Q: What surface of the target does this nanobody cover?

A: In the model, two helical stretches and an adjoining loop of a putative Se/S carrier protein-like domain-containing protein from Veillonella. All structures and outcomes here are computed, with no measurements behind them.

Q: The target sequence is: MVGGEALENKKLLVVFTSYYFGDKADKLLTELEVPHQLMATPPELYDMCGLSVQIDPSIVEQVQTILKEHKISTSGLFWYEKGELAVPYKD

The starting nanobody is: EVQLVESGGGLVQPGGSLRLSCAASGFRIIAYIMSWVRQAPGKGLEWIGRIVAAGFTKYNPSLKSLVTISRDNSKNTLYLQMNSLRAEDTATYYCARRDVGFPFLPPDRLDGFDYWGQGTTVTVSS

In silico complex, binder last:
Amino acid sequence: MVGGEALENKKLLVVFTSYYFGDKADKLLTELEVPHQLMATPPELYDMCGLSVQIDPSIVEQVQTILKEHKISTSGLFWYEKGELAVPYKD
Amino acid sequence: EVQLVESGGGLVQPGGSLRLSCAASGFRIIAYIMSWVRQAPGKGLEWIGRIVAAGFTKYNPSLKSLVTISRDNSKNTLYLQMNSLRAEDTATYYCARRDVGFPFLPPDRLDGFDYWGQGTTVTVSS
Repeated sequence: MVGGEALENKKLLVVFTSYYFGDKADKLLTELEVPHQLMATPPELYDMCGLSVQIDPSIVEQVQTILKEHKISTSGLFWYEKGELAVPYKD
Repeated sequence: EVQLVESGGGLVQPGGSLRLSCAASGFRIIAYIMSWVRQAPGKGLEWIGRIVAAGFTKYNPSLKSLVTISRDNSKNTLYLQMNSLRAEDTATYYCARRDVGFPFLPPDRLDGFDYWGQGTTVTVSS
């Protein structure tokens, strides 16, 4: 709510602590039919080794619940738009 | 500890309606594929339908016009609305959680569930 007036085209990026967790999250979200897009973690955020998942902001609470329930380790959540610097998501 | 508890069963007249509830504890239903299954007296299990984490539903084609699956995530509760009930709908109704270790199984596979409730009985009789 506060400070969360994102641009209409902005998405959220879920960053994982490892390739293992990113791959696991991608497979889980696919099985659960949760819309997402797997992508390489943008360099300005973290080491190039990581995987990330892009989601629509409207489902962020559900995705966070799914990841927590299935013990998938994340490094953070960021507002993301191609060509723009990522901004930490604070809820 | 994972637990599923069905409720809302009872006696209903033919043509009537009934809504069943399945209260879940020990896990979040929004994070799983949840299903309804029934068993008529002396018969085998019959899959009714399921709701995936994203909210999409799929139903047994023979029951599609009679049932609706929904959920209330704040109450961690799954629902089955049944309409135009007939005597053949007399059964024990179960909710079940799909085991995520069995990816890409058809939704009507009964051997893909890791937790079941104890059931609630619906009797359709005049």

Numbering runs sequentially along each chain. What does V100I, in the nanobody's CDR3, do to affinity?

A: The starting design has no reliable pose, so V100's contacts are unknown. The change leaves predicted affinity about the same. I100 rests against target H70, but the start remains the working design.

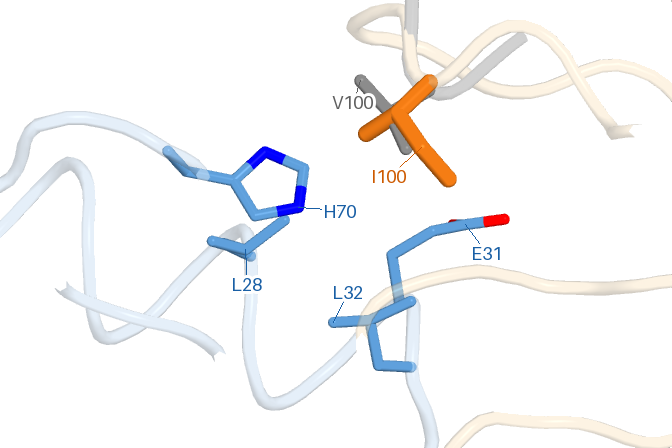
V100I with target L28, E31, L32 and H70; old side chains are gray, new ones orange and target residues blue. In every panel, a dashed line is a polar contact in that particular model; the text counts only contacts that most of the models share.

Q: Briefly, V52S+F56N in CDR2, and binding?

A: Neither old residue can be placed with confidence. The pair greatly improves predicted binding and enters the working design. S52 and N56 both hydrogen-bond to target E33, and S52 also packs against it. Polar groups probably suit that carboxylate better than hydrophobic ones, though neither change can be credited alone.

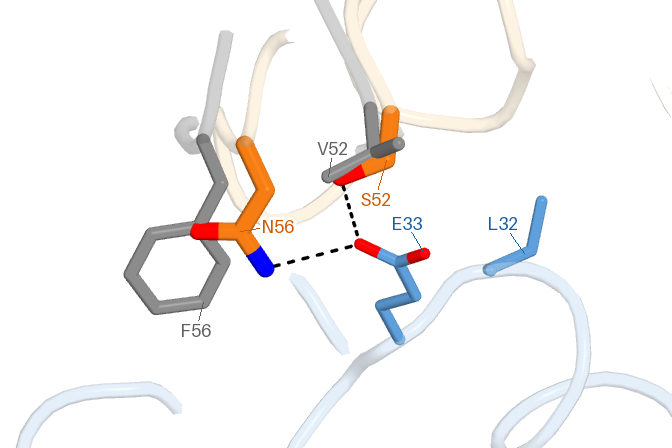
V52S+F56N with target L32 and E33.

Q: Given S52's bond to target E33, is S52R favourable or unfavourable?

A: Strongly unfavourable in the prediction, with no dependable pose. Arginine complements the charge but is probably too large for the space.

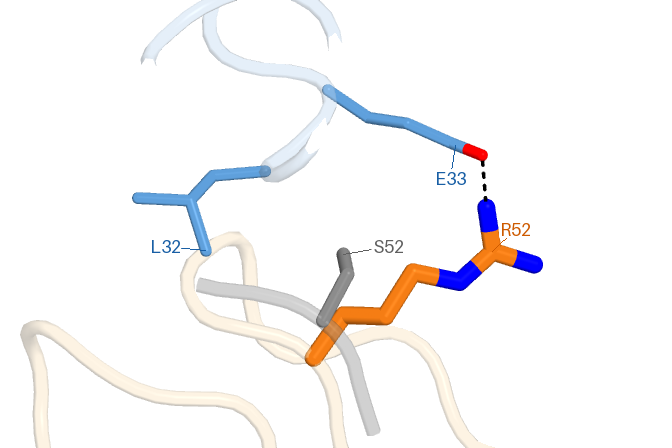
S52R with target L32 and E33.

Q: In CDR1, Y32 lies against target H70, and I33 against target E31 and L32. What happens with Y32N+I33F?

A: Predicted binding gets much weaker, and the nanobody's placement becomes uncertain. Losing one ring, crowding in another, or both could be responsible.

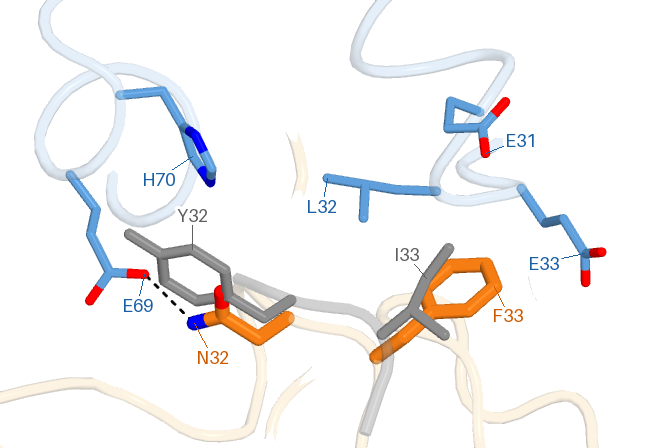
Y32N+I33F with target E31, L32, E33, E69 and H70.

Q: R98 in CDR3 forms a salt bridge with target E31. Does R98Y sacrifice binding strength?

A: No, predicted strength is roughly preserved. Tyrosine only grazes target E31, suggesting the bridge is dispensable. With no gain, R98 stays.

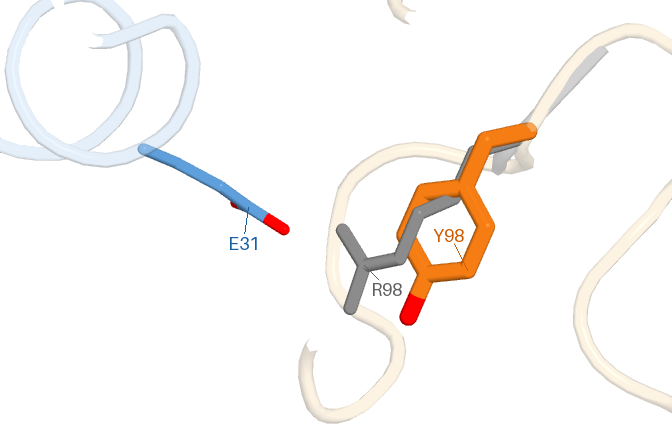
R98Y with target E31.

Q: F27 in CDR1 just brushes target E69. Is F27Y positive, negative or null for affinity?

A: Most likely null, by the prediction. Tyrosine makes the same glancing contact, so its hydroxyl seems to add little, and F27 stays.

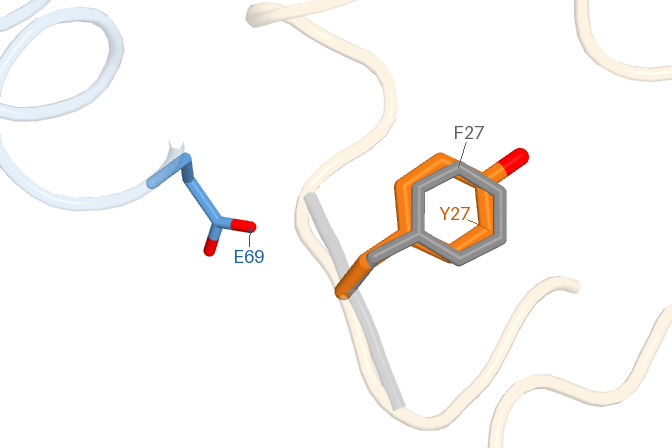
F27Y with target E69.

Q: F102 in CDR3 has no consistent target contact. What does F102L do to affinity?

A: It leaves predicted affinity essentially alone and is not kept. Leucine skims target E31, apparently too lightly to matter.

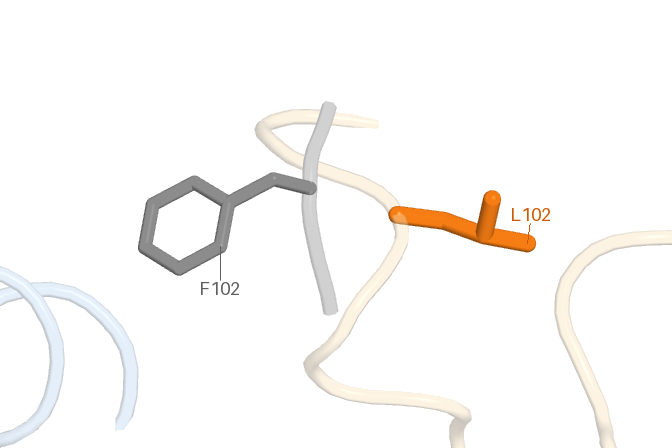
F102L, with the old binder laid onto the new pose and no target residue close enough to draw.

Q: R28 in CDR1 leans on target T65 and E69. R28T and binding?

A: No real effect is predicted. Threonine still meets target T65 and hydrogen-bonds to target E69, while nanobody I30 loses its packing on target T65. Gain and loss may cancel, and R28 stays.

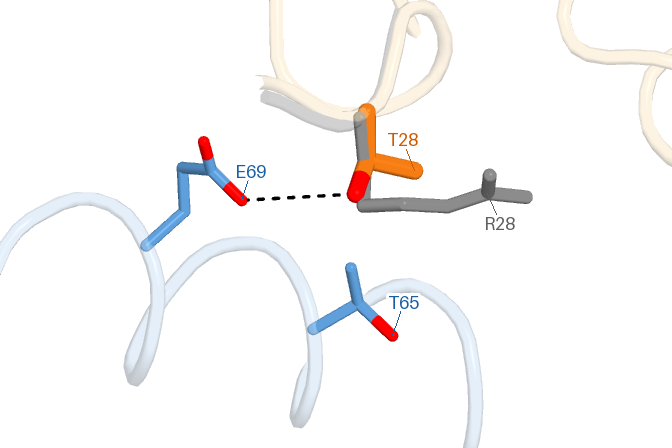
R28T with target T65 and E69.

Q: Back at S52, which bonds to target E33, is S52L favourable or unfavourable?

A: Unfavourable, as modelled, and no convincing pose emerges. Leucine adds bulk and has no side-chain donor. Together with the arginine result, this suggests the site needs something small and polar.

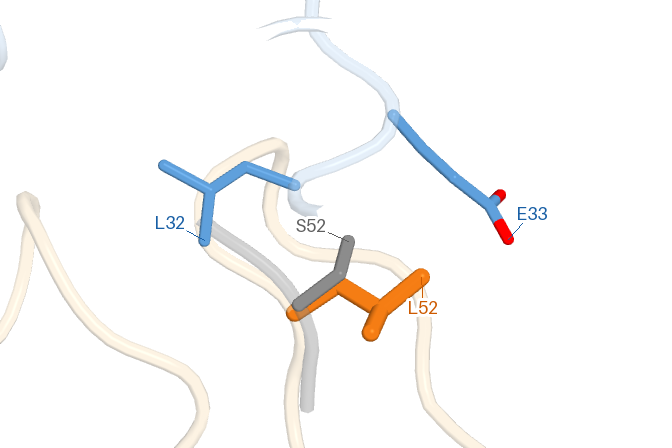
S52L with target L32 and E33.

Q: F104 in CDR3 makes no stable contact with the target. What happens with F104H?

A: Predicted binding is roughly unchanged, so F104 stays. Histidine finds no steady partner either, which probably explains the indifference.

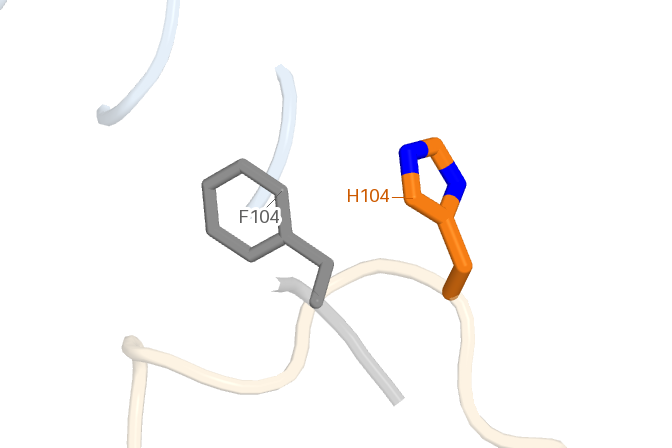
F104H, with the old binder laid onto the new pose and no target residue close enough to draw.

Q: Nanobody I33 sits against target E31 and L32. Does I33Q sacrifice strength?

A: Yes, predicted strength falls. Glutamine hardly reaches target L32, and its flexible, polar side chain is probably a poorer partner for leucine than isoleucine is.

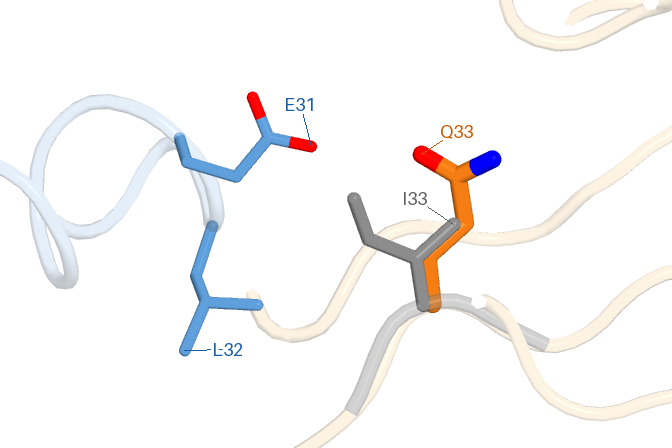
I33Q with target E31 and L32.

Q: I30 in CDR1 packs against target Q62 and T65, and its backbone hydrogen-bonds to that Q62. How does I30F rate for affinity?

A: Positive in the prediction, and it joins the working design. F30 keeps those contacts, while nanobody Y32 gains a hydrogen bond to target E69. The larger ring may seat CDR1 better along the helix.

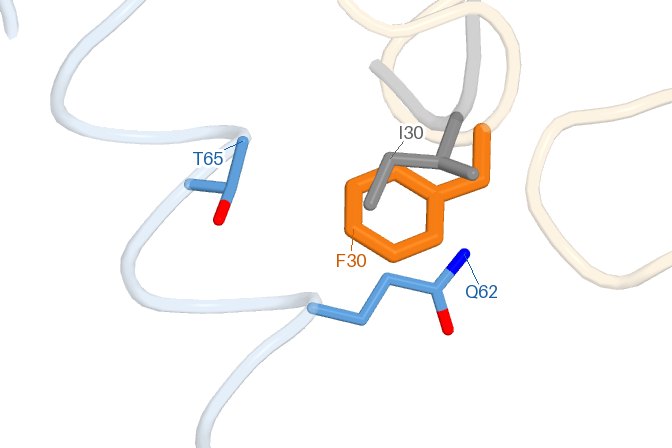
I30F with target Q62 and T65.

Q: Neighbouring A31 nestles against target I66 and E69, with a backbone hydrogen bond to target H70. What does A31I do to affinity?

A: It sharply reduces predicted affinity, leaving no trustworthy pose. Alanine's methyl group probably fills a space too tight for a branched side chain.

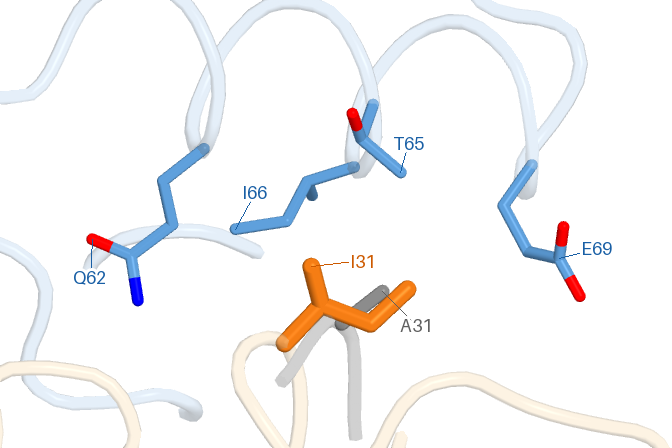
A31I with target Q62, T65, I66 and E69.

Q: Nanobody F30 now contacts target Q62 and T65. F30V and binding?

A: It badly impairs predicted binding. Valine retains the packing and the backbone bond, but nanobody Y32 loses its hydrogen bond to target E69, and nanobody A53 loses its backbone-to-backbone bond with target L32. A smaller side chain here may let both CDR1 and CDR2 shift.

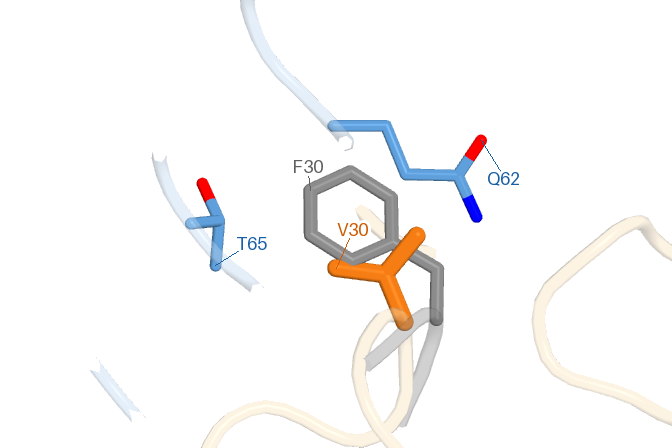
F30V with target Q62 and T65.

Q: With F30 still against target Q62 and T65, is F30D favourable or unfavourable?

A: It is predicted to be very unfavourable, and the pose becomes unreliable. Aspartate is short and costly to bury. With phenylalanine ahead of isoleucine and far ahead of valine, the position seems to reward hydrophobic bulk.

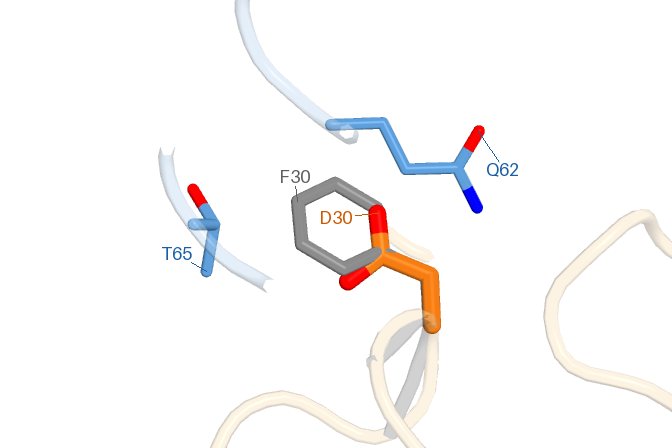
F30D laid onto the earlier design's pose, with target Q62 and T65.

Q: D99 in CDR3 has no steady partner on the target. What happens with D99K?

A: Predicted binding improves, and the change is kept. Lysine itself only brushes target E31, but that glutamate gains hydrogen bonds from the backbones of nanobody G101 and F102 and packing from nanobody P103, while losing its salt bridge with nanobody R98. Reversing the charge may help CDR3 settle against this acidic patch.

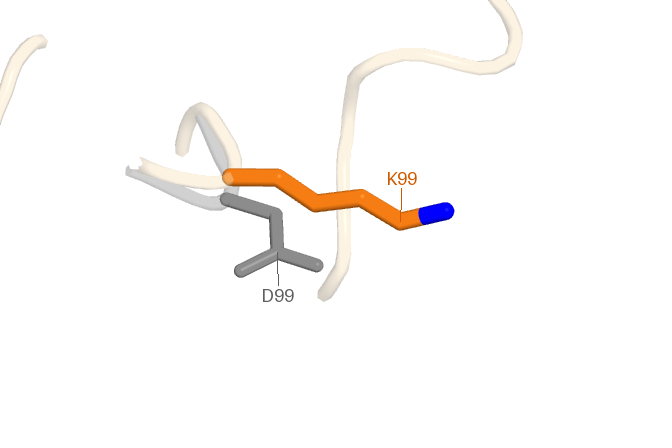
D99K, with no target residue close enough to draw.

Q: Which design comes out best overall?

A: The one carrying I30F+V52S+F56N+D99K: EVQLVESGGGLVQPGGSLRLSCAASGFRIFAYIMSWVRQAPGKGLEWIGRISAAGNTKYNPSLKSLVTISRDNSKNTLYLQMNSLRAEDTATYYCARRKVGFPFLPPDRLDGFDYWGQGTTVTVSS

Its predicted binding is far better than the start's, though confidence in the modelled interface is only moderate.

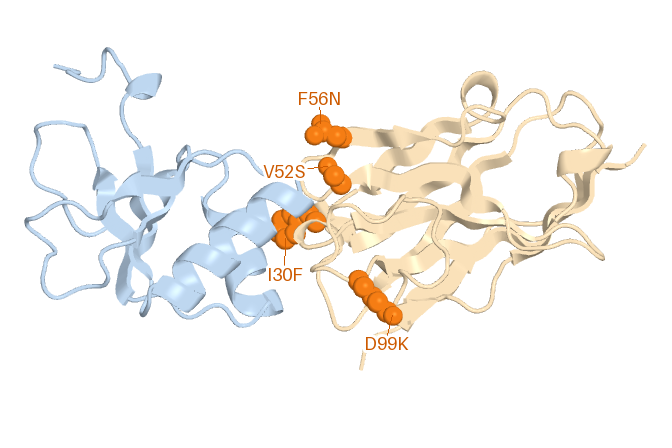
The whole final complex, with the target pale blue, the binder pale orange and side chains that differ from the start as orange spheres.

Q: What does this target want from a binder?

A: The predictions favour a CDR1 fitted closely to the target helix running from Q62 to H70, with a large hydrophobic residue at nanobody position 30 and a small one at 31. Nanobody Y32 meets target E69 and H70, although no trial changes it alone, and position 33 does better with isoleucine than glutamine against target L32.

In CDR2, they favour polar partners around target E33: a small donor at 52, accompanied by N56 and a salt bridge from R50. In CDR3, they prefer lysine to aspartate at 99, with the loop's backbone engaging target E31. The changes tried at nanobody positions 27, 28, 98, 100, 102 and 104 make little difference.

The predictions argue against extra bulk at 31 or 52, a short or acidic residue at 30, glutamine at 33, and the combination Y32N+I33F.